The target was an FGGY family carbohydrate kinase from Staphylococcus aureus, possibly a single domain of it: GRPIYHASVWQSRQTQSICHELKEQGHEETFRNKTGLLLDPYFAGTKVKWILDNVDGAREKAENGDLLFGTIDTWLVWKLSGGEAHITDYSDASRTLMYNIYDLQWDDELLDLLNVPKQLLPEVKESSEIYAHTK

The starting binder was a nanobody of 118 residues: QVQLQESGGGLVQPGGSLRLSCAASGSSYHILNGGWYRQVPGKERELVATIFSGDLTAFADSARGRFTISRGNAKNTVYLQMNNLKPEDTAVYYCWSEDEDHPGEETWGQGTQVTVSS

Predicted structure:
Amino acid sequence: GRPIYHASVWQSRQTQSICHELKEQGHEETFRNKTGLLLDPYFAGTKVKWILDNVDGAREKAENGDLLFGTIDTWLVWKLSGGEAHITDYSDASRTLMYNIYDLQWDDELLDLLNVPKQLLPEVKESSEIYAHTK
Amino acid sequence: QVQLQESGGGLVQPGGSLRLSCAASGSSYHILNGGWYRQVPGKERELVATIFSGDLTAFADSARGRFTISRGNAKNTVYLQMNNLKPEDTAVYYCWSEDEDHPGEETWGQGTQVTVSS
Repeated sequence: GRPIYHASVWQSRQTQSICHELKEQGHEETFRNKTGLLLDPYFAGTKVKWILDNVDGAREKAENGDLLFGTIDTWLVWKLSGGEAHITDYSDASRTLMYNIYDLQWDDELLDLLNVPKQLLPEVKESSEIYAHTK
Repeated sequence: QVQLQESGGGLVQPGGSLRLSCAASGSSYHILNGGWYRQVPGKERELVATIFSGDLTAFADSARGRFTISRGNAKNTVYLQMNNLKPEDTAVYYCWSEDEDHPGEETWGQGTQVTVSS
């Protein structure tokens, strides 16, 4: 399956409501302590949640490994590698609301709160390693 | 320079149907993700329908069950079929797209007026 990119025009009221709901449930400190970020529609994690909740069939495909998420750099590497590399770097991963910046891995608690299956996420590598894949 | 051309708008009575078309100016332009927003004067644009790679779709609650979104045989086209139109569907409808070669870059059409009135 090809990756789905989150559309930049999807700073909609719906992703704002996801942030609001998580704040109302008392989760903002958990996200901040693990990611260093406040809950904000700008970050990809809420957009991924919206897609999985609202696009028919997307969650099933993600759970089956048939749908992948990527940042712009993930998509470029995926395309240039002929679909063999699904990777991002630490800088991009850290801005998703899904990455623990202290443990340097995708955070299971954050993924559970966003209801995002881990299978859809790229591997996280150093920027120099990502560059080597594009050569 | 790619441009999106909307067509199919117009005046229709309540309960009627319209089919909007969105075509990119190059036949080699492949719409990766695309869709429709609409805007009533004085209000923000709102999502109507989106079609993603793999033909996954999403709809605003106001459109679900009445509208469908599809791709044309040519990879540079997207359609919005609007059935059972209501006066509150009156708006300017804008097509947008993201092409396969330029992810993250959105192109918008000029808009087409849909007016639902008796």

The site took in target strand residues Ile4 to His6, loop residues such as Trp10, Val55 and Asp56, and helix residues including Trp50, Lys61 and Trp75. Both chains are numbered sequentially, with no antibody numbering scheme. All structures and binding effects here were computed, not measured.

Trial 1 made A58P/G104P, in CDR2 and CDR3. The old residues' contacts were unknown, since the starting nanobody could not be placed reliably on the target. According to the prediction, the variant bound worse than the start. It had no dependable placement either, so contacts offered no explanation.

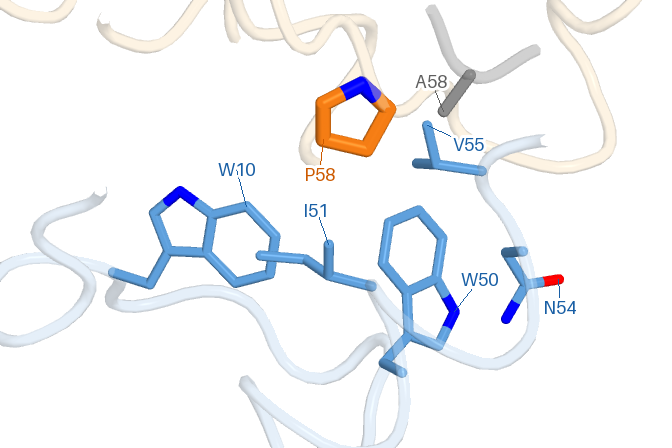
A58P near target Trp10, Trp50 and Val55, with the old side chain gray, the new one orange and target residues blue. These views use one predicted model apiece and draw its polar contacts as dashes; the discussion ignores those that don't recur across predictions.

Trial 2 returned to the start for T50M/T57K, replacing two CDR2 threonines of unknown contacts. The modelled complex was more stable, and both changes were kept. A defined pose emerged, with Met50 against target Trp10 and Lys57 brushing target Asn54, Val55 and Asp56. Methionine's flexible, nonpolar chain may have suited the indole ring.

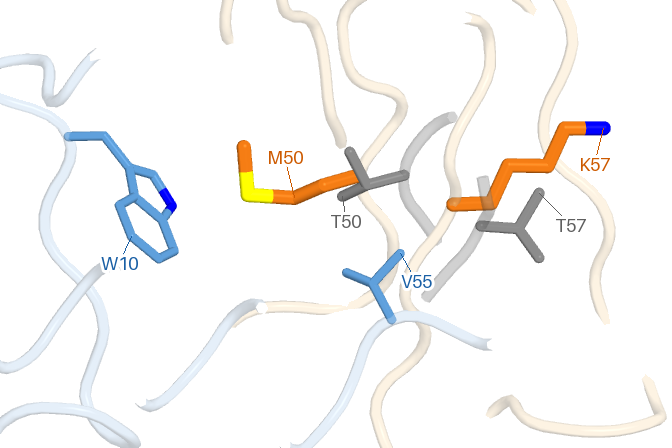
T50M/T57K beside target Trp10 and Val55.

Trial 3 tried A58V/E98R. Binder Ala58 had rested on target Trp50, and Glu98 in CDR3 had hydrogen-bonded to target His6. Against the best design so far, predicted binding was far weaker. The pose became uncertain, perhaps through crowding by valine, loss of the hydrogen bond, or both.

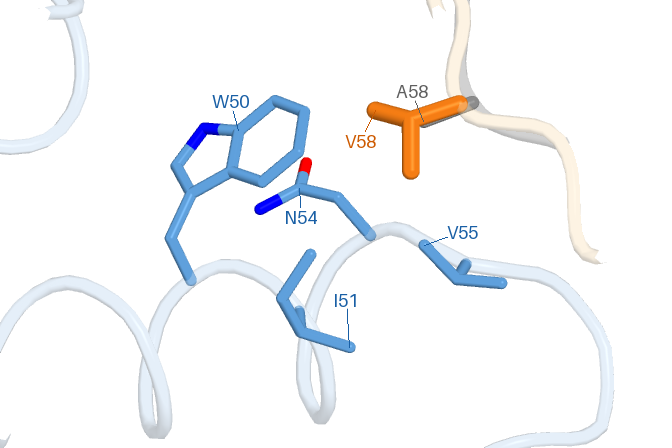
A58V overlaid on the earlier pose, near target Trp50, Asn54 and Val55.

Trial 4 introduced L32K/D101L. Leu32 in CDR1 had lain against target His6 and Trp75, while Asp101 in CDR3 had formed a salt bridge with target Lys79. The likely result was a large loss of affinity. No reliable pose remained. Either placing a charge against aromatic rings or removing an ion pair could have been responsible.

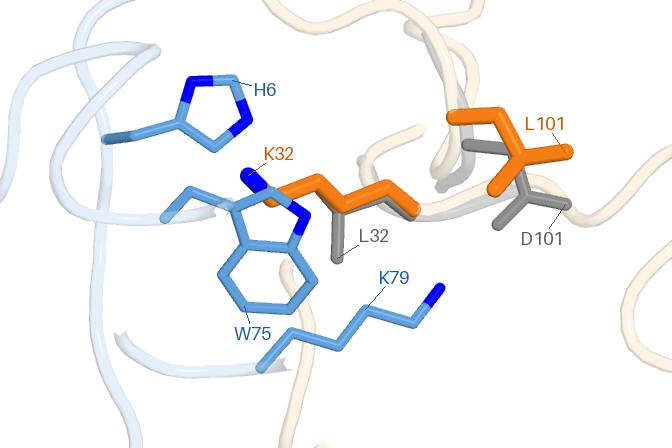
L32K/D101L overlaid on the earlier pose, with target His6, Trp75 and Lys79.

Trial 5 made F52M/G54D in CDR2. Phe52 had touched target Tyr5, Ile51 and Val55, whereas Gly54 had no consistent partner. The variant was predicted to bind better and became the best design so far. Met52 retained the Tyr5 contact, and Asp54 met target Pro3 and formed a salt bridge with target Lys61. Binder Leu56 gained target Ala58 and Lys57 made a backbone hydrogen bond with target Asp56, although binder Pro103 left target Leu76. The new charge pair plausibly helped, but neither change was tested alone.

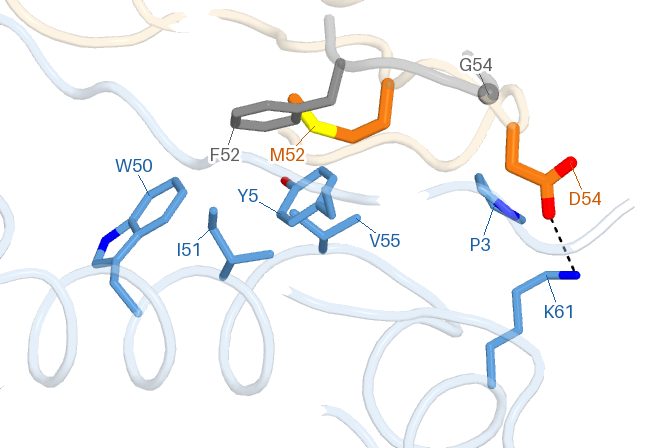
F52M/G54D among target Pro3, Tyr5, Val55 and Lys61.

Trial 6 restored threonine with M50T, where methionine now leaned on target Trp50. The computed complex was less stable. Thr50 touched target Trp10 instead, and binder Met52 picked up target Val55. This single reversal supported methionine, whose greater reach probably filled the space by the tryptophans better.

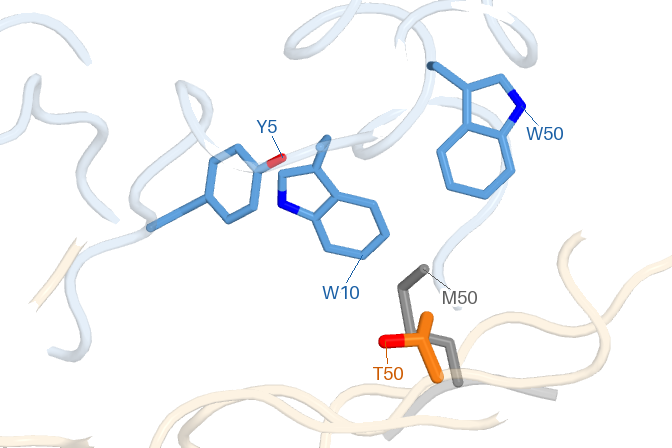
M50T with target Tyr5, Trp10 and Trp50.

Trial 7 tested M52K/D54S. Met52 had contacted target Tyr5, and Asp54 target Pro3 and Lys61. Beside the best design so far, the variant was expected to bind far more weakly. Its position could no longer be trusted. Serine could not keep the salt bridge, and lysine brought charge to a largely nonpolar patch, so either may have hurt.

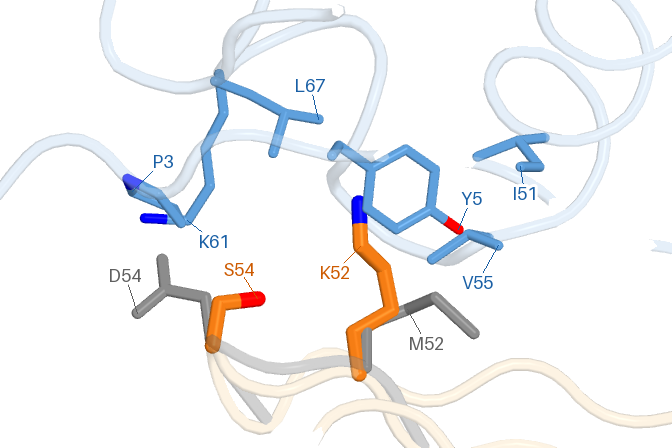
M52K/D54S overlaid on the earlier pose, near target Pro3, Tyr5 and Lys61.

Trial 8 made P103K, replacing a CDR3 proline that sat against target Trp75. Affinity was predicted to fall sharply. No clear binding mode survived, suggesting that a long, charged chain was a poor substitute for a compact ring that also stiffened the loop.

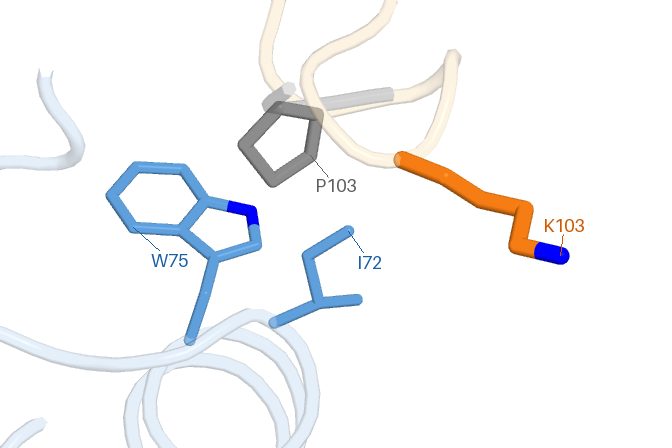
P103K overlaid on the earlier pose, beside target Ile72 and Trp75.

Trial 9 tried L56M in CDR2, where leucine had touched target Val55, Ala58 and Lys61. According to the prediction, binding was about the same, and leucine stayed. Methionine kept those partners and reached target Leu67, while binder Glu100 paired with target Lys79. The added contacts apparently brought no net benefit.

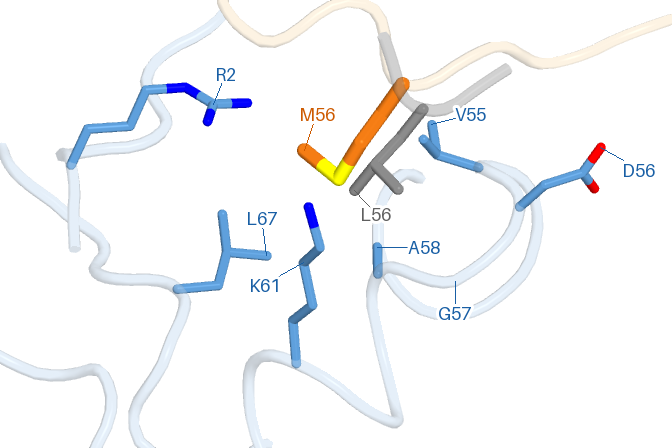
L56M among target Val55, Ala58, Lys61 and Leu67.

Trial 10 combined L56W/A58Y. Both old residues had touched target Val55, and Leu56 also target Ala58 and Lys61. The modelled complex was far less stable. The nanobody had no convincing placement, possibly because there was too little room for one or both aromatic rings.

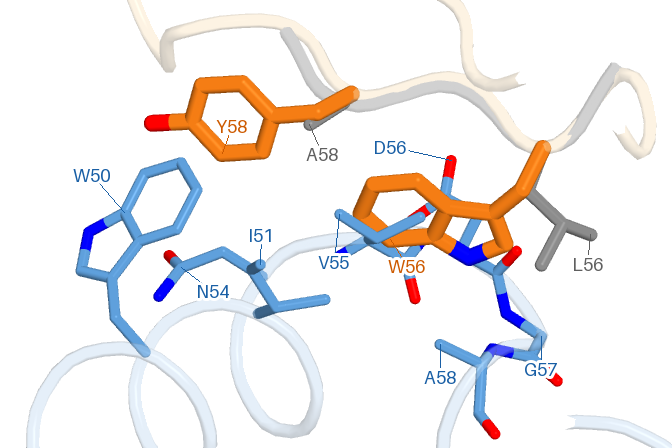
L56W/A58Y overlaid on the earlier pose, near target Trp50, Val55 and Ala58.

Trial 11 made E106L in CDR3, where glutamate had only grazed target Ser8, Val9 and Trp10. Compared with the best design so far, predicted binding was weaker. Leu106 settled against target Val9, and binder Met52 gained target Val55. These contacts did not explain the loss, though a polar group may have suited this loop's backbone better.

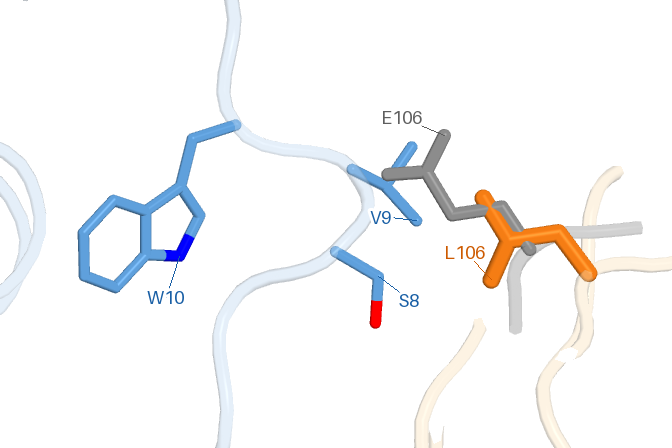
E106L beside target Ser8, Val9 and Trp10.

Trial 12 introduced L56G, removing the side chain that had met target Val55, Ala58 and Lys61. The computed outcome was a large gain in affinity, and the change was carried forward. Gly56 only skimmed target Tyr5 and Val55, but binder Met52 gained target Val55 and Pro103 gained target Ile72. Losing bulk, or gaining backbone freedom, probably let the nanobody seat itself better than leucine or methionine had allowed.

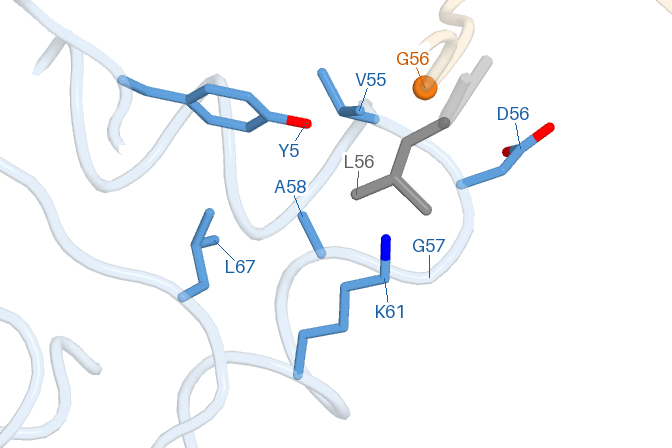
L56G near target Tyr5, Val55, Ala58 and Lys61.

Trial 13 tested P103R, with proline now nestled against target His6, Ile72 and Trp75. The variant was predicted to bind worse. Arginine made only glancing contact with Ile72, and binder Leu32 lost Trp75 while Glu100 gained it. As with lysine, a long cation seemed unable to reproduce proline's close fit.

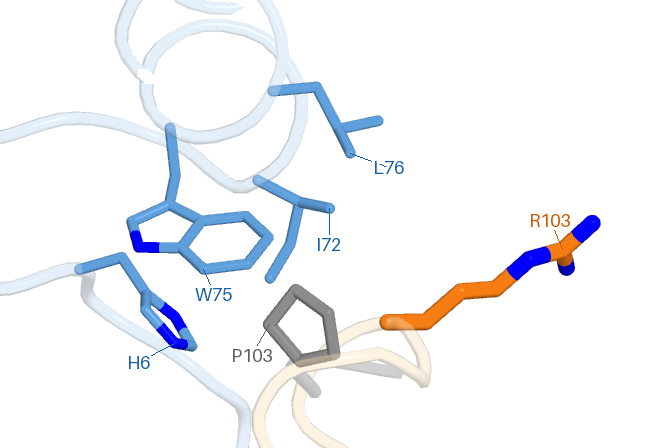
P103R with target His6, Ile72, Trp75 and Leu76.

Trial 14 made G56K/E106W. Gly56 had lightly touched target Tyr5 and Val55, and Glu106 now hydrogen-bonded to the backbone of target Trp10. The predicted complex was much less stable. Its geometry was unresolved, and renewed bulk at binder position 56 or the forfeited hydrogen bond could each have contributed.

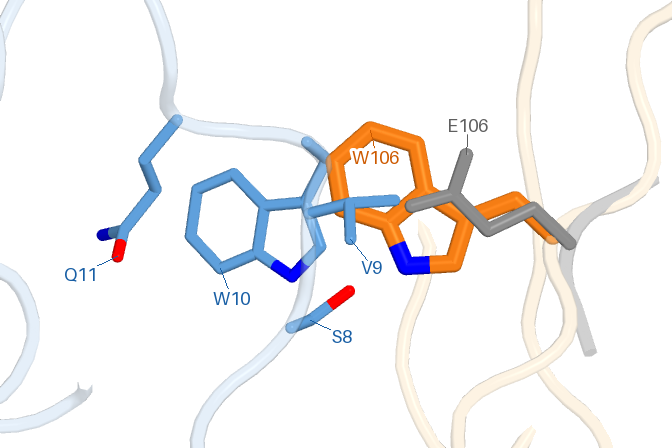
E106W overlaid on the earlier pose, beside target Ser8, Val9 and Trp10.

Trial 15 tried D54R/G56R. Asp54 had contacted target Pro3, hydrogen-bonded to target Tyr5 and paired with target Lys61, while Gly56 had made little contact. Relative to the best design so far, modelled binding was far weaker. No credible pose was found. The arginines may have repelled Lys61 or crowded the loop, and their effects could not be separated.

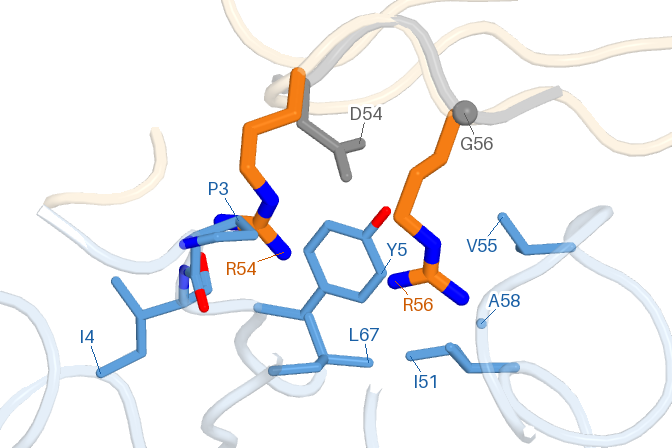
D54R/G56R overlaid on the earlier pose, near target Pro3, Tyr5 and Val55.

The best design overall came from trial 12 and carried T50M/F52M/G54D/L56G/T57K: QVQLQESGGGLVQPGGSLRLSCAASGSSYHILNGGWYRQVPGKERELVAMIMSDDGKAFADSARGRFTISRGNAKNTVYLQMNNLKPEDTAVYYCWSEDEDHPGEETWGQGTQVTVSS

It was predicted to bind far better than the start, with moderate confidence in its interface.

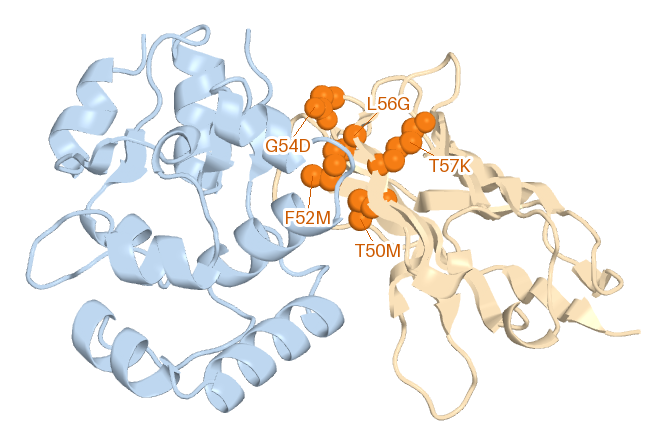
The final complex, with the target pale blue, the binder pale orange and side chains that differ from the start as orange spheres.

For this target, the predictions favored nonpolar packing framed by specific polar contacts. Binder Met50, Tyr37 and Trp96 covered target Trp10, binder Leu47 met target Trp50, and binder Met52 lay on target Tyr5 and Val55. Target Trp75 was served by binder Leu32 and the compact Pro103. Acidic binder residues suited position 54, facing target Lys61 and Tyr5, position 98, facing target His6, and position 106, facing the target Trp10 backbone. Framework Glu44 and Arg64, never varied, paired with target Arg13 and Asp56, and binder Lys57 bonded to Asp56 through its backbone.

The clearest preferences, from single changes, were for glycine at binder position 56 and methionine at 50, and against long cations at 103 and leucine at 106. Paired changes also argued, less firmly, for keeping binder Ala58 small and avoiding positive charge at 32, 52, 54, 56 and 98.